Designing a minibinder against the growth inhibitor PemK

A lone tryptophan sits on a strand in the binding site of the target, the growth inhibitor PemK from Faecalitalea cylindroides. The site also takes in several loops and an isoleucine-rich helix, and the binder meets it with 88 residues folded into two helices.

Target sequence: MIQTSTIITIIHSRRHREMVRYGDVHWCSLPTYNDFILDKNRPCLIISNDFQNQGSSTVQVCPLTTSMKRMDLPCHVHTHCGVVRTEQILTIDKDTVGRRMGALSDAELRQVKTSLMVQLGIL

Starting binder: SKEKEKLLKKIQAKMKKLYDKFMEYEKENQAVLAALVAKFFASTSEKEKSKLAAKIIAVDAEWQKAEKEYDEANAKLDALRKKVAAMN

The predicted pose of the binder on its target:
Amino acid sequence: MIQTSTIITIIHSRRHREMVRYGDVHWCSLPTYNDFILDKNRPCLIISNDFQNQGSSTVQVCPLTTSMKRMDLPCHVHTHCGVVRTEQILTIDKDTVGRRMGALSDAELRQVKTSLMVQLGIL
Amino acid sequence: SKEKEKLLKKIQAKMKKLYDKFMEYEKENQAVLAALVAKFFASTSEKEKSKLAAKIIAVDAEWQKAEKEYDEANAKLDALRKKVAAMN
Repeated sequence: MIQTSTIITIIHSRRHREMVRYGDVHWCSLPTYNDFILDKNRPCLIISNDFQNQGSSTVQVCPLTTSMKRMDLPCHVHTHCGVVRTEQILTIDKDTVGRRMGALSDAELRQVKTSLMVQLGIL
Repeated sequence: SKEKEKLLKKIQAKMKKLYDKFMEYEKENQAVLAALVAKFFASTSEKEKSKLAAKIIAVDAEWQKAEKEYDEANAKLDALRKKVAAMN
């Protein structure tokens, strides 16, 4: 009898995007031209504030890597999710942000904040 | 350490494989759901609408199950990654 209402509810629930929050790590679809790898999904830390994350079509991210050998620079923050490259600040479309992979601890995020401030010339 | 870094790479590779597989599943299911929904709204038969609604509900239920399974598998790998990252 009220099948249409049920179907509309399902449609709306499937259009709902996963919340994008500061400090979360998401899989992001990013292009790469520099290493012959065609795999575009990469972990990225959300560094934009939650007002932008909720209200804008774009977010700012920093990628993470596990392949950062022989580089121990202040712009590289070691976390349980990988090494955050704070020298690589990217603005990306929220449509390229995939599912949440994990989240940094408050301690790890404090280190990222300090590193970003240094990178941006604030400290 | 070198052994810790190697373990973290392996865990991340498993997480990526899990994610890539689930993303393919979601793409396929989105196409199936969209087709059923289009037929539901185009139909003028109450019997046909009822059958289509049942199929739509079933697809959504299977998708919810798959989402839970993905979330659980990802959470286990993330927890393991945290443990390995905490090793000396």

All structures and outcomes here are computed predictions, and none has been tested by experiment.

At the start, binder K16 and Y19 rest against that tryptophan, target W27. Binder V37, F40, F41 and I56 cover the target's first helix, acidic binder residues pair with target R14 and R99, and the end of the binder's second helix lies against target H80. Each step mutates the current lead, the best design so far.

1. What happens when the binder takes E26→W, K49→M and A53→W? The complex is predicted to be greatly destabilized, and the starting design remains the current lead. The variant cannot be placed reliably, so its contacts are unknown. Binder E26 had a salt bridge with target R99, K49 grazed target Q3, and A53 sat against target Q3 and I7. A lost charge pair or crowding by tryptophan could be responsible.

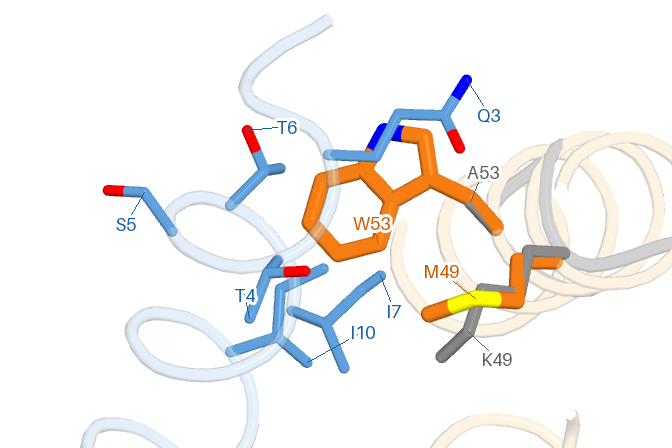
Binder A53→W and K49→M, laid onto the earlier pose near target Q3, T6 and I7, with old side chains gray, new ones orange and target residues blue. Here and below, any dashes link polar atoms that lie close in one sampled model; the discussion ignores those that don't recur across predictions.

2. How does the binder fare with K49→T and K82→Q, both in its second helix? Predicted stability is essentially unchanged, and neither is kept. Threonine skims target Q3 just as lysine did, while glutamine loosens the contact with target H80. Binder R81 gains a hydrogen bond to the backbone of target M101. Neither lysine appears essential.

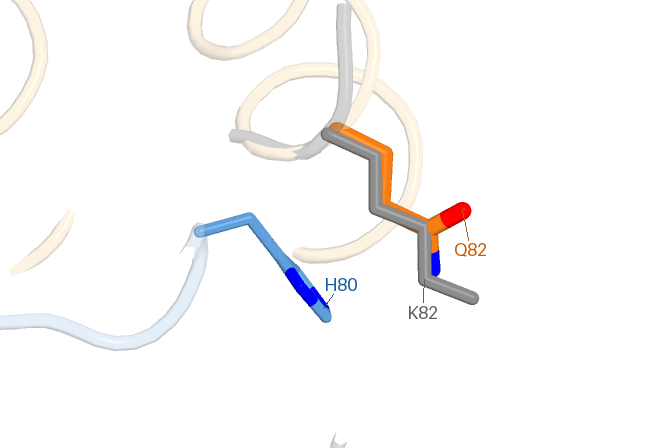
Binder K82→Q beside target H80.

3. What comes of Q12→W and A85→F? The pair is predicted to stabilize the complex, and both enter the current lead. In the first helix, binder Q12 touched target T66 and M101, whereas tryptophan spreads over target P43, L64, T65 and T66. Phenylalanine extends alanine's contact with target H80 to H78 and T79. Both rings probably bury more surface, though their contributions cannot be separated.

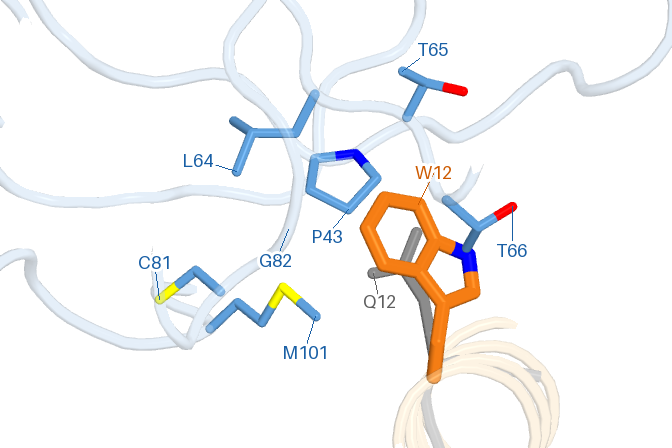
Binder Q12→W among target P43, L64, T65, T66 and M101.

4. What do W63→Y and D78→E do in the second helix? They are predicted to stabilize the complex and are carried forward. Tyrosine stays against target R14, as tryptophan did, and adds a hydrogen bond to target R99. Glutamate, like aspartate, only brushes the target around M101 and G102. A ring with a hydroxyl plausibly suits the two arginines, but either mutation could account for the gain.

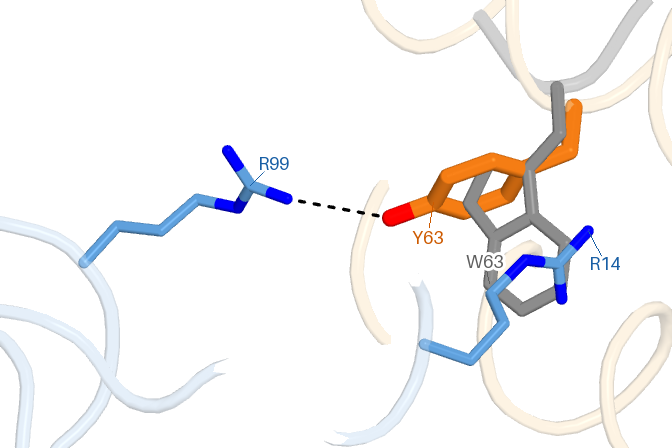
Binder W63→Y with target R14 and R99.

5. How do L8→V, A53→M and E67→F play out? A large destabilization is predicted, so the current lead stands. Valine drops a faint contact with target H78, and methionine reaches beyond target Q3 to T6 and I7. Phenylalanine still lies against target R99 but cannot make glutamate's salt bridge. That loss is a likely cost, and methionine may also be too bulky for its place.

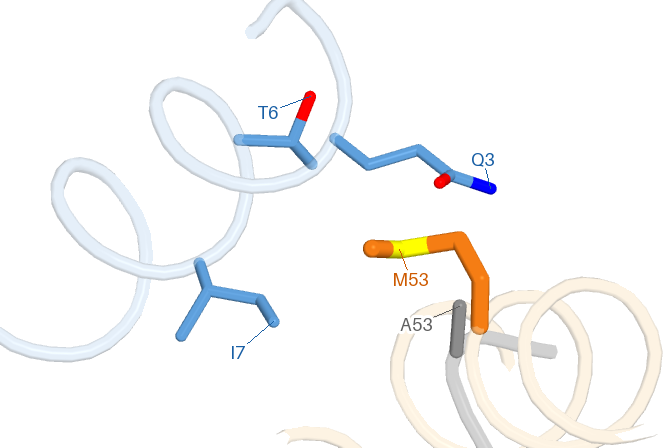
Binder A53→M near target Q3, T6 and I7.

6. What if the first helix takes L8→R, E26→V and N29→D? This set is predicted to destabilize the complex and is dropped. Arginine trades a light touch on target H78 for a hydrogen bond to the backbone of target T79. Valine loses a marginal contact with target R99, and aspartate turns a hydrogen bond with target R14 into a salt bridge. These mostly favorable-looking contacts do not explain the result.

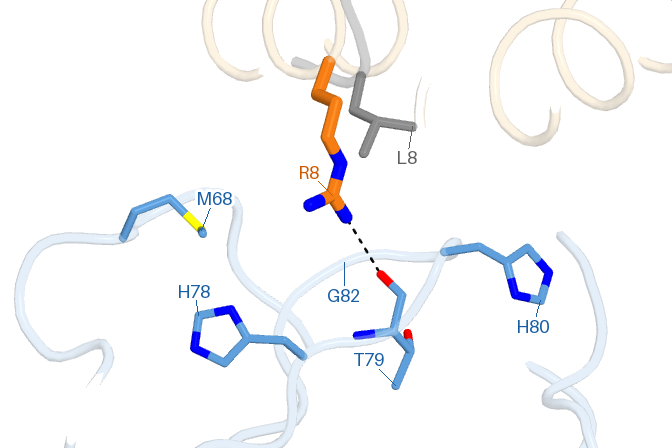
Binder L8→R near target M68, H78, T79 and H80.

7. What is the effect of L8→I, K16→E and E26→R? The prediction is a destabilized complex, and none is retained. Binder position 16 stays on target W27 but swaps a hydrogen bond to the backbone of target N41 for a salt bridge with target K40. Positions 8 and 26 shift their slight contacts to target M68 and R14, respectively. Either charge reversal may be costly, despite the new ion pair.

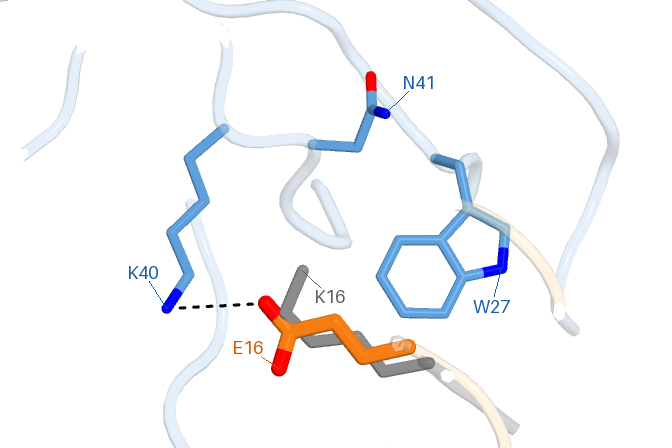
Binder K16→E with target W27, K40 and N41.

8. Where do Q30→E and I57→E leave the design? They are predicted to destabilize the complex, leaving the current lead in place. Binder position 30 loses its hydrogen bond to target R14, and no salt bridge replaces it. Position 57 still meets target T6, now with a charged side chain. Both acids may pay for shedding water without gaining a close positive partner.

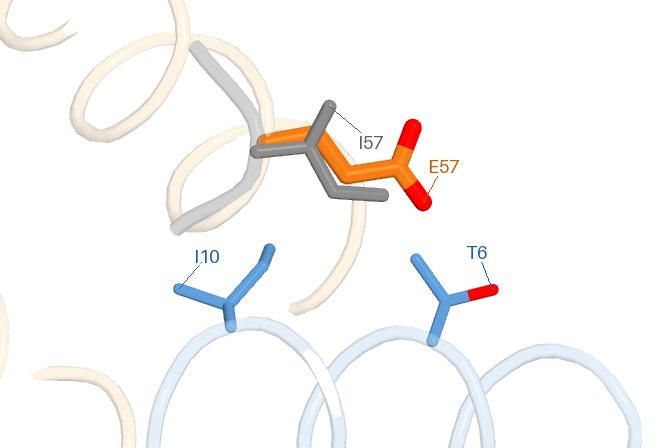
Binder I57→E beside target T6 and I10.

9. What does N29→D do in company with E67→L? Destabilization of the complex is predicted, and both are discarded. Aspartate again makes a salt bridge with target R14, while binder Q30 loses its hydrogen bond to that arginine. Leucine gives up the salt bridge with target R99 and hardly reaches it. A new charge pair at one arginine seemingly fails to make up for these losses.

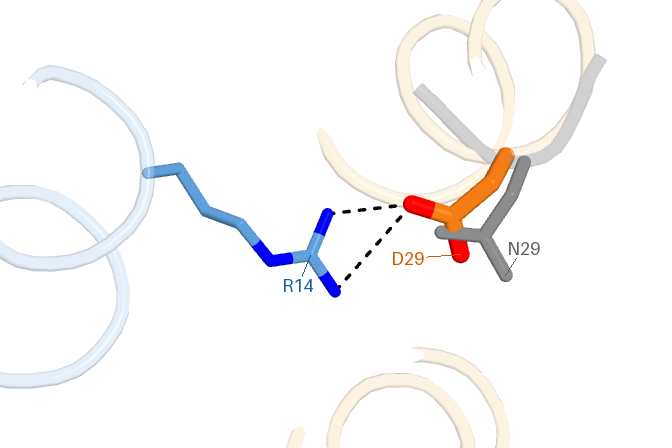
Binder N29→D next to target R14.

10. How does the complex respond to E5→Y and F40→Y? Its predicted stability stays about level, and the current lead is unchanged. Binder position 5 rests on target M68 either way. Y40 keeps the ring against target T4 and I7 and adds hydrogen bonds to target Q3 and T4, but binder S50 loses its own bond to Q3. The gains and losses may cancel.

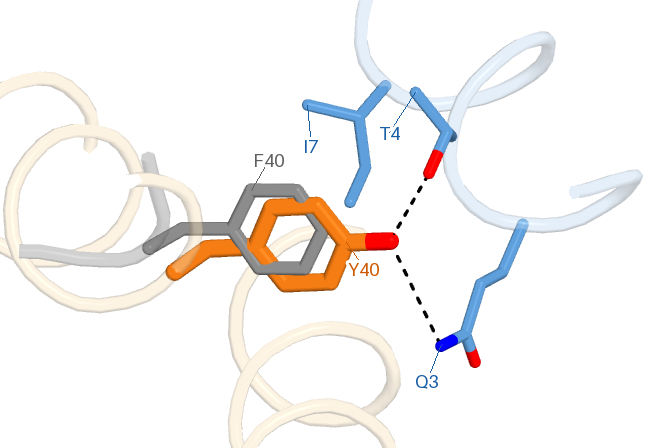
Binder F40→Y with target Q3, T4 and I7.

11. What follows from M15→I, D60→Q and E67→W? Together they are predicted to destabilize the complex severely, and they are set aside. Isoleucine keeps target M101 and adds target W27. Glutamine replaces the salt bridge to target R14 with hydrogen bonds to target S13 and R14, while tryptophan lies on target R99 without pairing with its charge. Removing an acid from both arginines at once may be the problem.

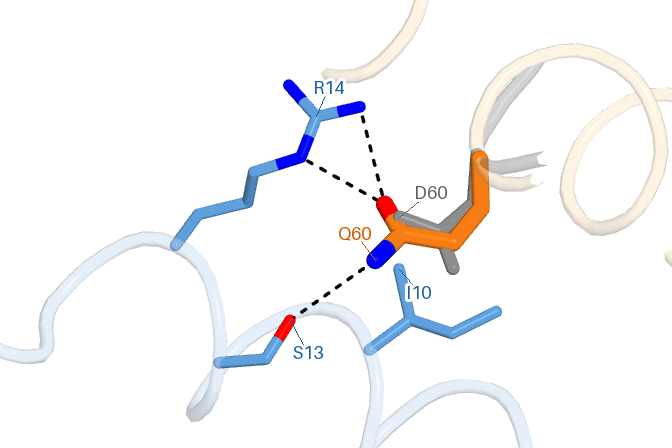
Binder D60→Q near target I10, S13 and R14.

12. What about S50→N and D60→E? The complex is predicted to be about as stable as before, and neither is adopted. Glutamate preserves aspartate's contact with target I10 and its salt bridge with target R14, so a longer acid seems to fit. Asparagine loses serine's hydrogen bond to target Q3, which suggests that this bond matters little.

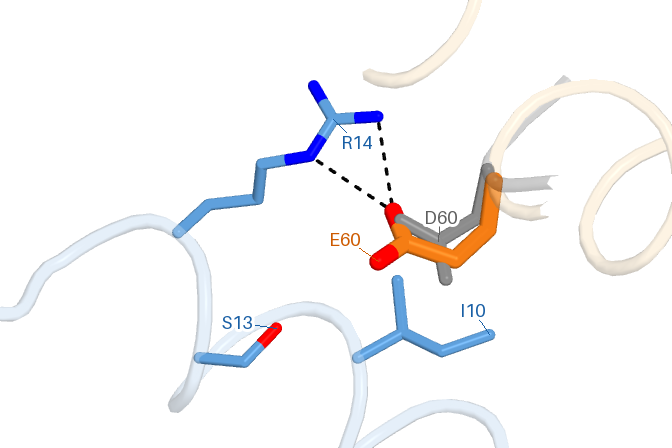
Binder D60→E near target I10, S13 and R14.

13. What changes with W12→Y and F22→Y? The two are predicted to destabilize the complex and are not kept. Binder Y12 holds on to target T66 but leaves target M68, H80, C81 and G82 for W27, P43 and M101. Binder Y22 turns a packing contact with target R99 into a hydrogen bond, as binder Y63 loses its own. The smaller ring at 12 may fill its site less well, or Y22 may compete with Y63.

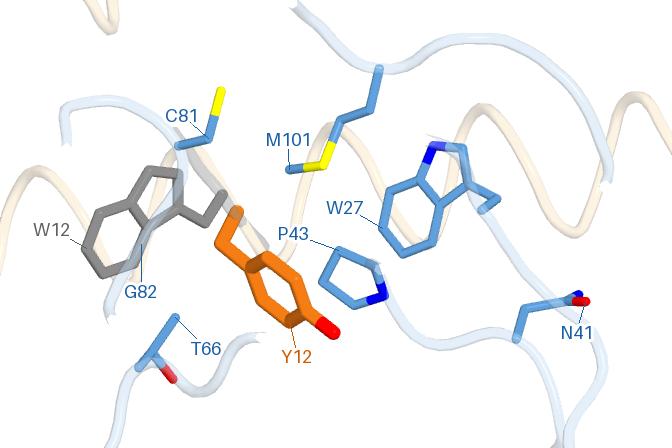
Binder W12→Y among target W27, P43, T66, C81 and M101.

14. How do D60→N, E67→D and R81→L turn out? They are predicted to stabilize the complex, and all join the current lead. Asparagine holds target R14 by a hydrogen bond in place of a salt bridge, while aspartate keeps the salt bridge to target R99. Leucine stays against target H80 without arginine's hydrogen bonds, and binder L8 and K9 settle onto target T66. Shorter side chains may let the helices seat better, though no single mutation can be credited.

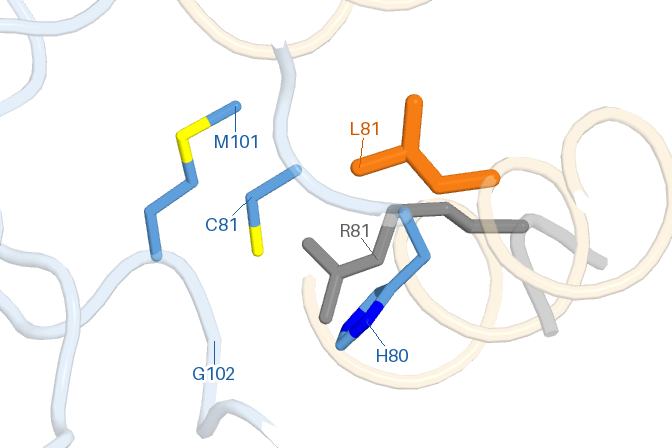
Binder R81→L with target H80, C81, M101 and G102.

15. What happens with N60→F, D67→Y and L81→V at those same positions? The complex is predicted to be strongly destabilized, so the current lead holds. Phenylalanine covers target I10, S13 and R14 but loses the hydrogen bond, and tyrosine meets target R99 with no salt bridge. Valine still touches target H80. Rings at 60 and 67 appear to be poor substitutes for the arginines' polar partners.

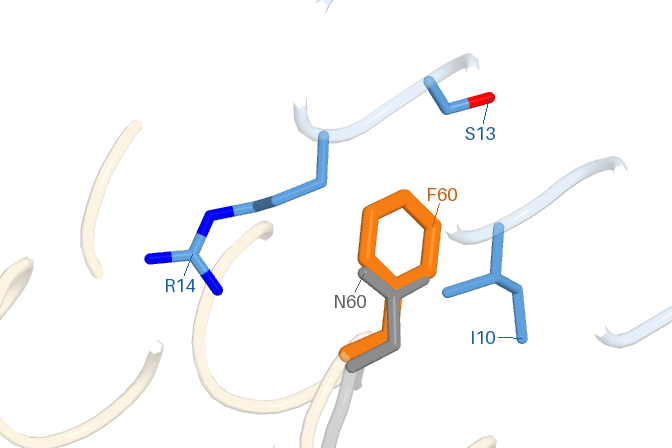
Binder N60→F near target I10, S13 and R14.

16. What results from I56→V, D71→W and F85→Y? Little change in stability is predicted, and they are not carried forward. Valine touches target I10 as well as I7. Tryptophan exchanges a salt bridge with target R99 for contact with target E18, R99 and R100. Tyrosine stays over target H78 through H80 and reaches target E108. The added surface may just offset the lost charge pair.

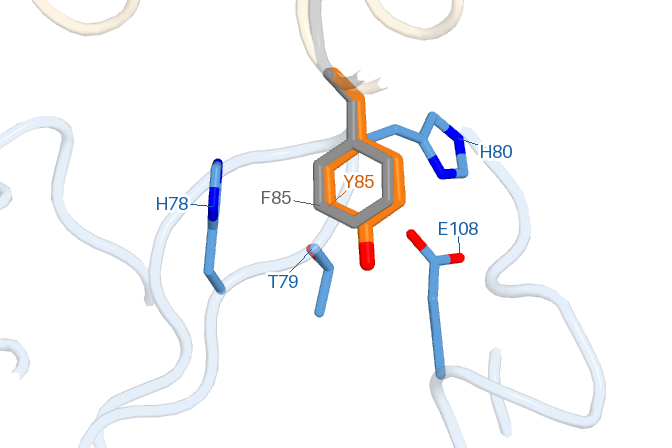
Binder F85→Y with target H78, T79, H80 and E108.

17. How does the design do with K16→R and E78→P? These mutations are predicted to destabilize the complex and are dropped. Arginine keeps target W27, adding a salt bridge to target D39 and a hydrogen bond to the backbone of target N41. In the current lead, binder E78 lies on target G102 and hydrogen bonds to target H80 and the backbone of A103. Proline loses all of this and tends to disrupt helices, making it the likelier cause.

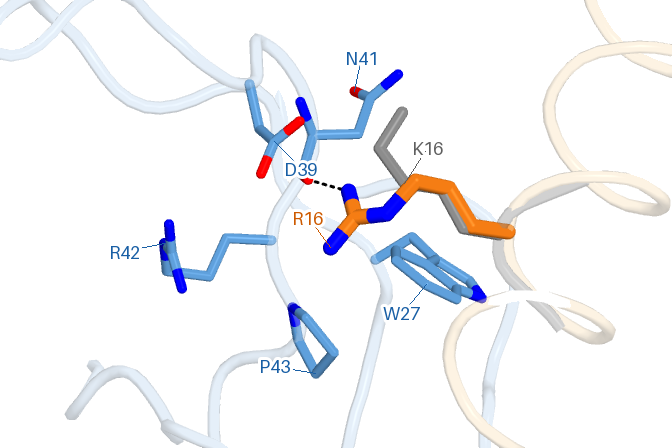
Binder K16→R near target W27, D39 and N41.

The best design overall comes from step 14 and carries Q12→W, D60→N, W63→Y, E67→D, D78→E, R81→L and A85→F. Its complex is predicted to be far more stable than the starting one, with a confidently modelled interface.

Final binder: SKEKEKLLKKIWAKMKKLYDKFMEYEKENQAVLAALVAKFFASTSEKEKSKLAAKIIAVNAEYQKADKEYDEANAKLEALLKKVFAMN

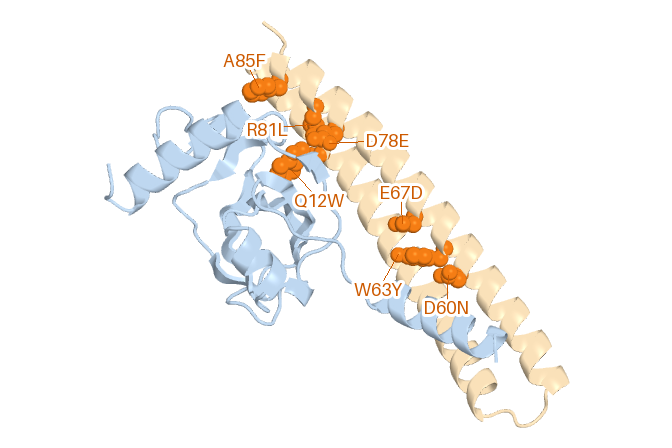
The whole final complex, with the target pale blue, the binder pale orange and side chains that differ from the start as orange spheres.

What does this target want from a binder? The predictions favor aromatic rings at binder positions 12 and 85, which arrived together: tryptophan against target P43 and L64 through T66, and phenylalanine, or perhaps tyrosine, over target H78 through H80. Binder E78 and L81 also meet target H80. Binder K16 and Y19 cover target W27, while nonpolar binder L33, V37, F40, F41, I56 and I57 line the target's first helix.

At the target's arginines, the predictions favor well-placed polar partners. Binder position 67 does best with an acid facing target R99: every variant without one fares worse, although each carries other mutations too. For target R14, aspartate, glutamate or asparagine serves at binder position 60, supported by neutral N29 and Q30 and the ring of Y63.

The predictions lean against bulk at binder position 53, new acids at 16, 29, 30 or 57, and proline at 78, all inferred from combined mutations. An extra hydrogen bond or salt bridge is a poor guide by itself, since several variants gain one and are still predicted to destabilize the complex.